The target is a bacterial mRNA interferase: MNRGDVWEIDLGGRAGLRPAVILTRQAVLPHVTNVTVAEITSKGKGYPTEVAIGQHANLRRESFVQLDNVQTVSKARFAKYVGALDSVTMQAVGRKLVLALELEDCV

The starting design is a 72-residue minibinder: QNLSFEELFARLSPEQQEEVAELAALNEAAKKEWRQERDKNGGGQIPEEKAEMLQDMITSYFKQIMEILKQA

The two are predicted to dock like this:
């Protein structure tokens, strides 16, 4: 499991599996049972906190990482590996996370 | 009651620990192949047949590790 990996995850309820990208610090991932992820959606909302990723990670539709939709979930809920975002895309995801959490003055 | 990976791993037999280590190495090799195939395609999509194969392998290795850890 690596930062930037995309999995289909059981987020609970009746919505089924949803794609999400791993945000948790790379060095921590082998040691934890819970992982922080951002949801990926098939429609952009037009918010400044999203990243258009096209069909990266072999997603079947044009897709958007939603940095307003951050969750911490158990590894047991990870159902299917989809692929991995590249480092350039993950840098963009990181910048949008800074924006979404209003962390500009902390970095 | 949620144990860390290290706590669960330490409860495994030596044989189970070796099995988890082998599965983890296979998982990392499959992920390296994924990234190499992605990079060959200029960061775009991997051919569908190869993508499905690597997805199934990585999913299977991860789930086998999780199943062994449940037995700890």
């Amino acid at each position: 499991m690596n930062r930037g990996d995309v999995w289909e995850i059981d987020l609970g309820g009746r919505a089924g599996l949803r794609p999400a990208v791993i945000l948790t610090r790379q060095a921590v991932l082998p040691h934890v049972t819970n992982v922080t992820v951002a949801e990926i959606t098939s429609k952009g909302k037009g918010y400044p906190t999203e990243v258009a990723i096209g069909q990266h990670a072999n997603l079947r539709r044009e897709s958007f990482v939603q940095l307003d939709n951050v969750q911490t979930v158990s590894k047991a809920r990870f159902a299917k590996y989809v692929g991995a975002l590249d480092s350039v895309t993950m840098q963009a995801v990181g910048r949008k996370l800074v924006l979404a959490l209003e962390l500009e003055d902390c970095v | 009651q949620n144990l860390s990976f290290e706590e669960l791993f330490a409860r495994l037999s030596p044989e189970q620990q070796e099995e988890v280590a082998e599965l983890a190495a296979l998982n990392e090799a499959a992920k390296k192949e994924w990234r190499q195939e992605r990079d060959k395609n200029g960061g775009g999509q991997i051919p569908e047949e190869k993508a499905e194969m690597l997805q199934d392998m990585i999913t299977s290795y991860f789930k086998q590790i999780m199943e062994i850890l449940k037995q700890a």

The site includes target strand residues D5, W7 and A79 to A84, the nearby K75, a loop from Q55 to L59, and a patch from P30 to T33. The binder meets it with three helices and the loop between helices 2 and 3. All structures and changes in binding described here are computed, and none is measured at the bench. Each design is compared with its parent, the best design up to that point.

Binder Q55, in helix 3, rests against target Y81 and V82 and hydrogen-bonds to the V82 backbone. What does Q55I do?

Prediction: The design ranks far worse, and no reliable bound arrangement emerges. Isoleucine branches close to the main chain and has no polar tip, so it probably fits poorly while leaving the target backbone without a partner.

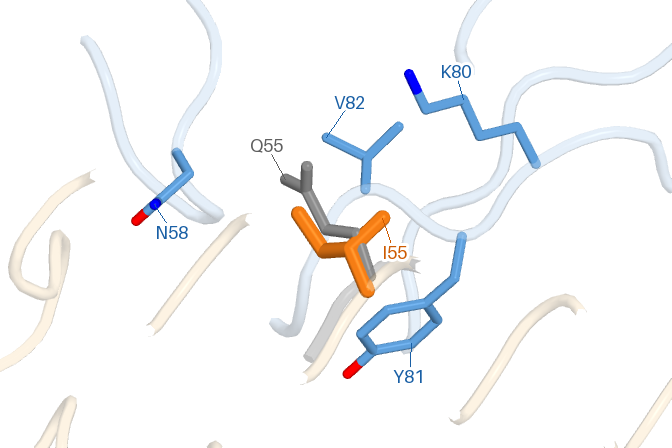
Q55I beside target N58, K80, Y81 and V82, with the old side chain gray, the new one orange and the target's residues blue. Dashes in these pictures mark polar contacts in a single prediction; the text follows the consensus of the predictions, so the two can differ.

Binder F5, in helix 1, lies against target H31, while N27, in helix 2, grazes target M1. How do F5V and N27M fare together?

Prediction: The pair ranks better and gives the new parent. V5 touches target P30, H31 and V32 and makes a main-chain hydrogen bond with H31, and the backbone of binder L3 bonds to target T33. M27 still only grazes M1, and binder W34 loses target A57. The smaller valine may let the backbones approach, though neither mutation is tested alone.

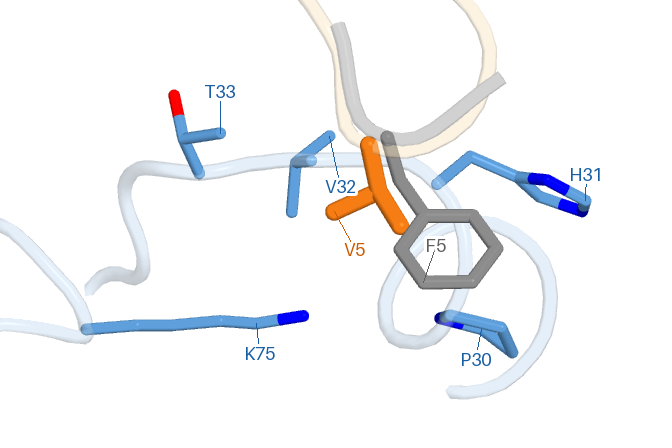
F5V with target P30, H31, V32 and T33.

The backbone of binder loop residue I46 hydrogen-bonds to target N58, and binder Q55 contacts target Y81 and V82. What follows from I46Q with Q55W?

Prediction: The design is predicted to bind far worse and cannot be placed with confidence. Tryptophan may be too bulky at 55, but I46Q could also contribute.

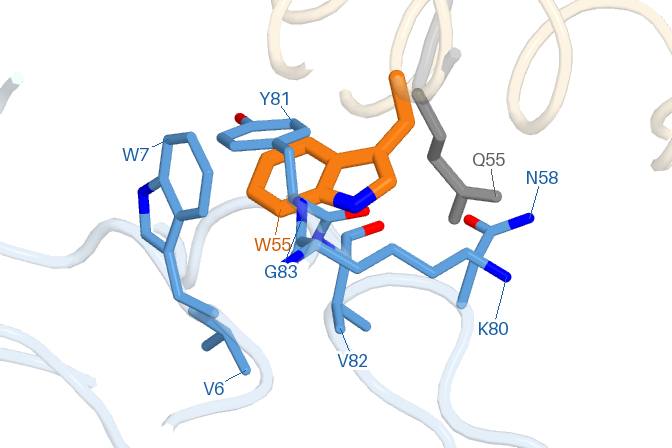
Q55W overlaid on the parent's pose, near target W7, N58, Y81 and V82.

What if binder Q55, with its hydrogen bond to the target V82 backbone, undergoes Q55R?

Prediction: This mutation is predicted to stabilize the complex and is carried forward. R55 keeps the contacts with target Y81 and V82 and adds hydrogen bonds to the backbones of A57 and N58. Arginine's reach and multiple donors probably let it bridge the target's strand and loop. Binder K31, W34 and R38 also gain contacts, although L3 loses its bond.

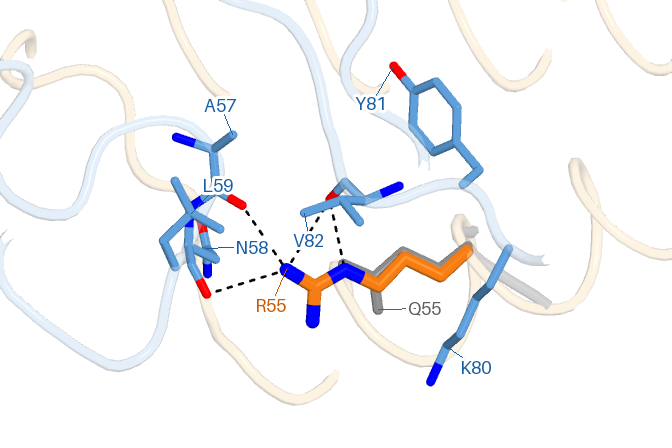
Q55R among target A57, N58, Y81 and V82.

Binder loop residue Q45 leans on target Q55 and N58. How does Q45Y compare?

Prediction: It ranks lower. Y45 touches only N58, binder W34 and A51 both lose that residue, and binder K31 loses target Y81. The stiff ring may disturb how its neighbors sit.

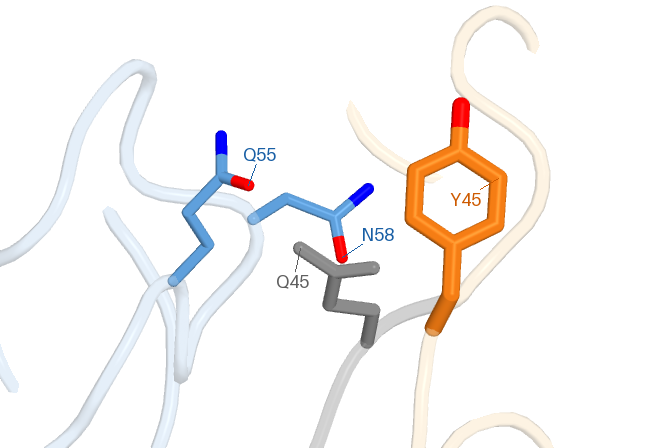
Q45Y beside target Q55 and N58.

Binder N2, in the opening loop, has no lasting contact with the target. Does N2D matter?

Prediction: The ranking is essentially unchanged, and the parent stays. D2 also finds no steady partner, which probably explains the indifference to its charge.

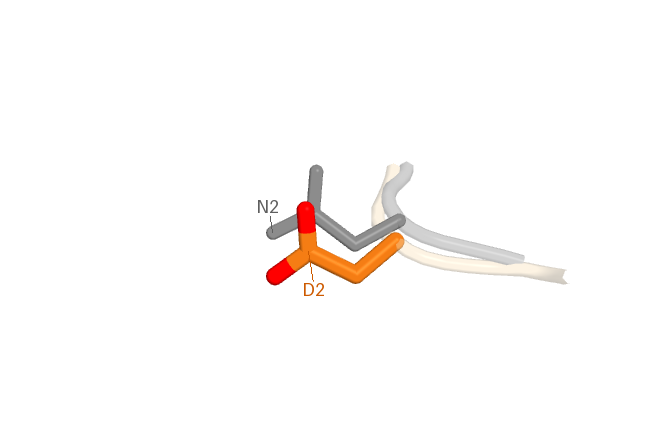
N2D, with no target residue near enough to draw.

Binder E28, in helix 2, just brushes target N2. What is the effect of E28P?

Prediction: It is expected to hurt. P28 makes no lasting contact, binder W34 loses target A57 and V82, and binder R38 loses its bond to target L85, though Q45 gains one to target L59. Proline lacks the backbone NH that a helix uses, so it may distort helix 2.

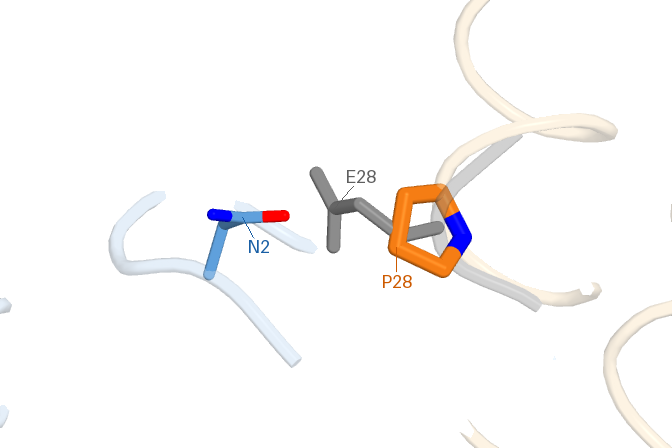
E28P near target N2.

Binder W34, in helix 2, spans target A57, N58, Y81, V82 and G83. What happens with W34D?

Prediction: The complex is predicted to be greatly destabilized, with no dependable placement of the binder. A short, charged side chain probably cannot cover this broad surface and is costly to bury.

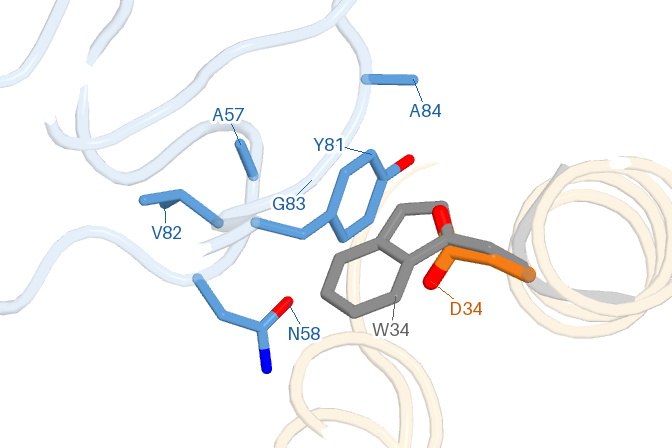
W34D overlaid on the parent's pose, with target A57, N58 and Y81 to A84.

Binder loop residue G44 forms a main-chain hydrogen bond with target A57. How does G44L fare?

Prediction: The design ranks worse. L44 keeps the bond and adds contact with target H56, so the contacts do not explain the drop. The loop may need a conformation that glycine adopts more easily.

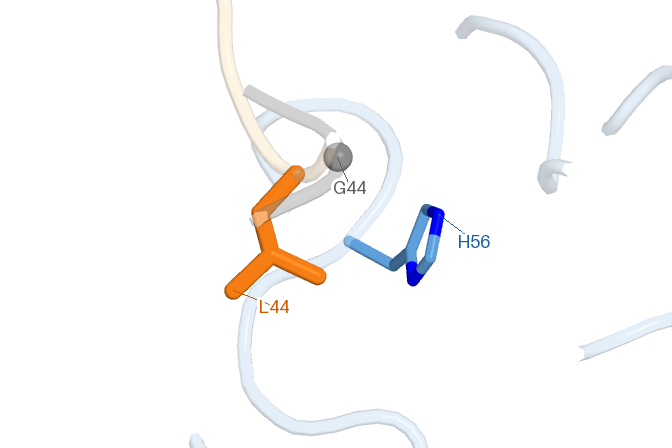
G44L beside target H56.

Binder R55 bonds to the backbones of target A57, N58 and V82 and lies against Y81 and V82. What does R55Y do?

Prediction: Predicted binding is far worse, and the binder has no well-defined position. A rigid ring with one hydroxyl probably cannot reach the backbone oxygens as flexible glutamine and arginine do.

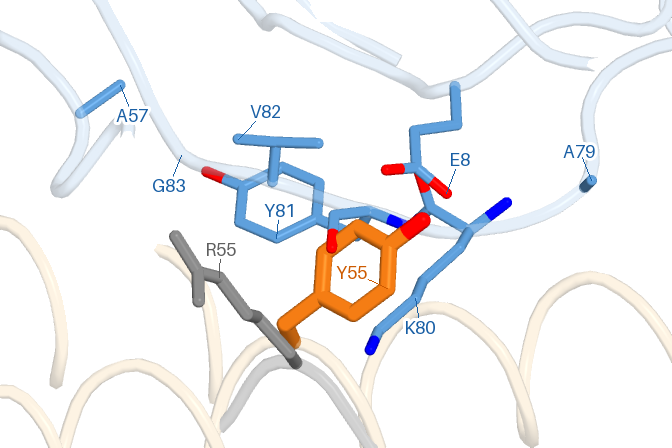
R55Y overlaid on the parent's pose, near target A57 and A79 to G83.

Return to binder G44 and its backbone bond with target A57. What about G44I?

Prediction: It ranks far lower, with no trustworthy bound structure. Isoleucine restricts the backbone more than leucine does, which fits the idea that this loop relies on glycine's freedom.

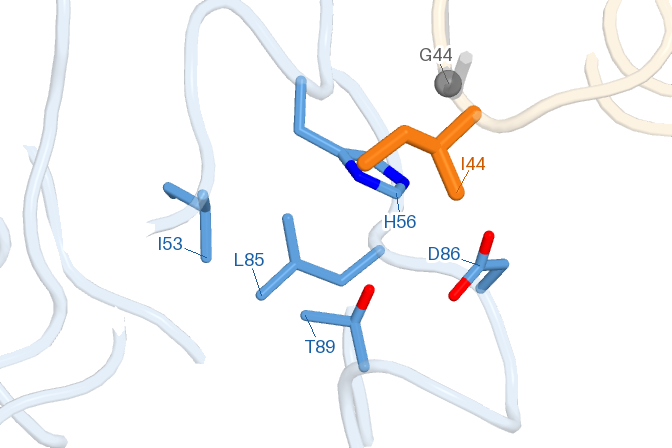
G44I overlaid on the parent's pose, near target I53, H56, L85 and D86.

Binder R38, in helix 2, bonds to the backbones of target A84 and L85 and touches D86, while loop residue P47 skims target N58. What comes of R38Y with P47F?

Prediction: Together they are expected to hurt greatly. Y38 lies against N58 instead, and F47 has no steady partner. Binder G44 and Q45 lose their hold on the target loop, while M27 gains target W7. Losing arginine's hydrogen bonds is a plausible cause, but the two mutations cannot be separated.

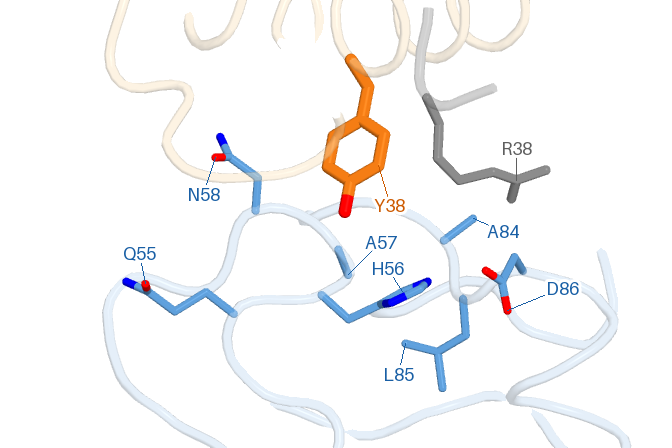
R38Y with target Q55 to N58 and A84 to D86.

In binder helix 3, A51 touches target N58, and I58 touches target W7 and Y81. How do A51L and I58V perform together?

Prediction: The design ranks much worse. Both positions keep their partners, but binder R38 and G44 lose bonds to target L85 and A57, and W34 trades target V82 for A84. Extra bulk at 51, less at 58, or both may shift the binder.

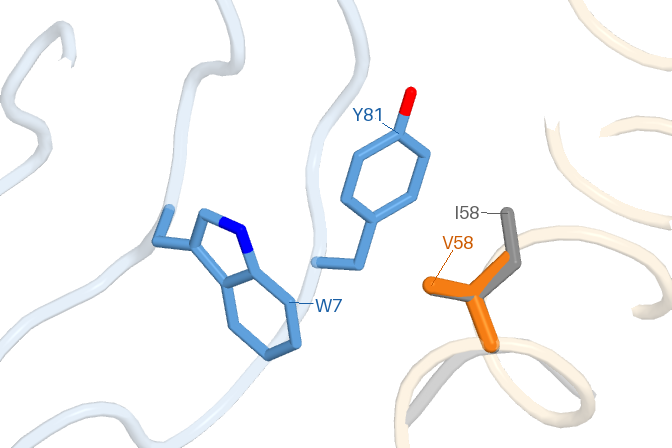
I58V against target W7 and Y81.

Binder E6, in helix 1, touches and hydrogen-bonds to target H31. What does E6D change?

Prediction: The design ranks higher and becomes the parent. D6 keeps both interactions, binder L3 regains its backbone bond to target T33, and binder V5 now touches T33. The shorter acid may draw the start of helix 1 closer to this patch.

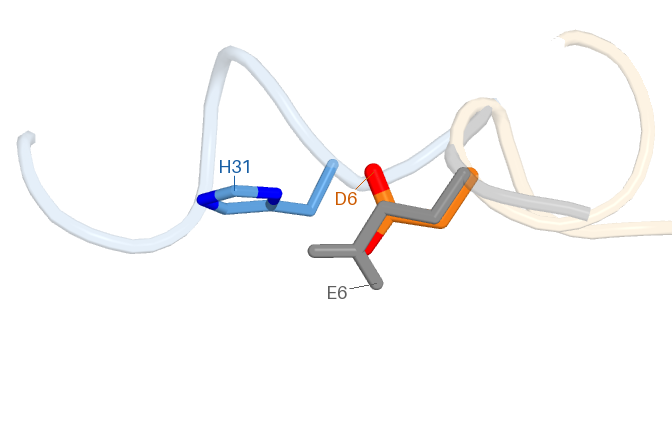
E6D beside target H31.

Binder K31, in helix 2, forms a salt bridge with target D5, hydrogen-bonds to target N2 and rests on Y81. How does K31F fare?

Prediction: It is predicted to destabilize the complex severely, leaving the binding mode uncertain. Phenylalanine can supply neither the charge nor the hydrogen bond, the likely reason it does not suit this polar spot.

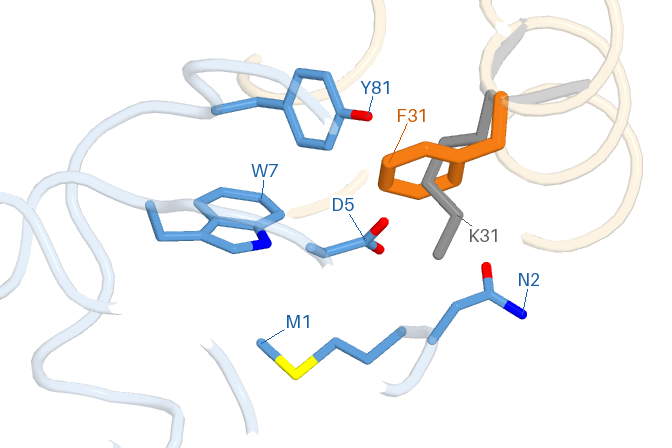
K31F overlaid on the parent's pose, with target N2, D5, W7 and Y81.

Binder W34 covers target A57, N58 and Y81 to G83. What is the result of W34M?

Prediction: The design ranks far worse. M34 reaches only Y81, and binder R38 loses target A84, L85 and D86, although binder M27 and Q45 gain contacts. Taken with W34D, this suggests that the position needs the broad ring and that hydrophobicity alone is insufficient.

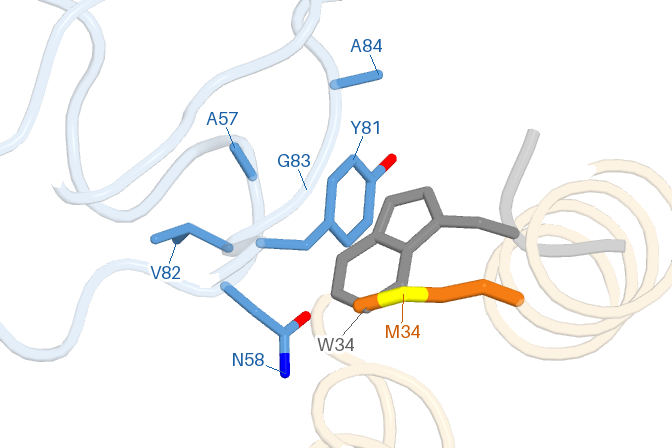
W34M with target A57, N58 and Y81 to A84.

Binder loop residue P47 makes only glancing contact with target N58. What does P47H do?

Prediction: It ranks about level with the parent, which is retained. H47 touches N58 just as lightly, and binder A51 loses its contact there. Position 47 probably contributes little directly.

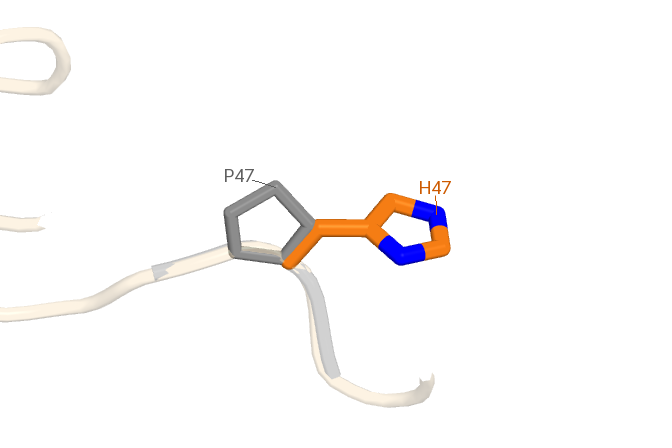
P47H, with no target residue close enough to show.

The best design overall carries F5V, E6D, N27M and Q55R, ranks far better than the start, and has a confidently predicted interface: QNLSVDELFARLSPEQQEEVAELAALMEAAKKEWRQERDKNGGGQIPEEKAEMLRDMITSYFKQIMEILKQA

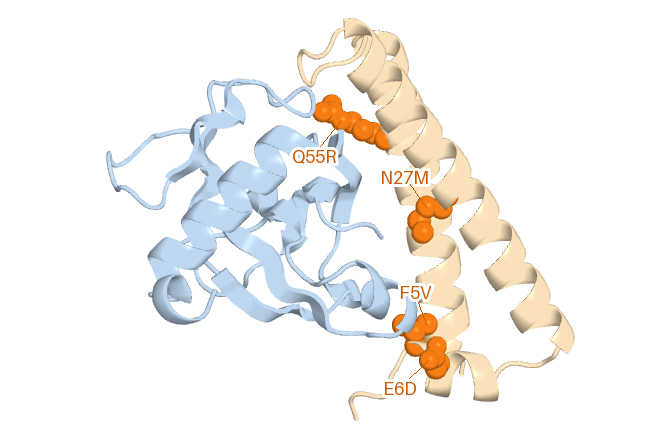
The final complex, with the target pale blue, the binder pale orange and the side chains that differ from the start as orange spheres.

The predictions favor a binder that ties the target's A57–N58 loop to its Y81–G83 strand. That calls for tryptophan's broad ring at binder position 34 and a long, flexible hydrogen-bond donor at 55, where arginine ranks best of those tried. Beside them, binder K31 pairs with target D5, and R38 bonds to the target backbone, although R38 is changed only alongside another mutation. Binder I58, T59, F62 and M66 extend the interface across target W7, Y81 and K75, but their individual importance is untested.

Near target H31 and T33, the predictions favor shorter side chains: aspartate at binder position 6 and, less certainly, valine at 5. In the binder loop they favor keeping G44 and Q45. They disfavor proline at 28 in helix 2, a hydrophobic ring in place of K31, smaller substitutes for W34, and isoleucine or aromatic residues at 55.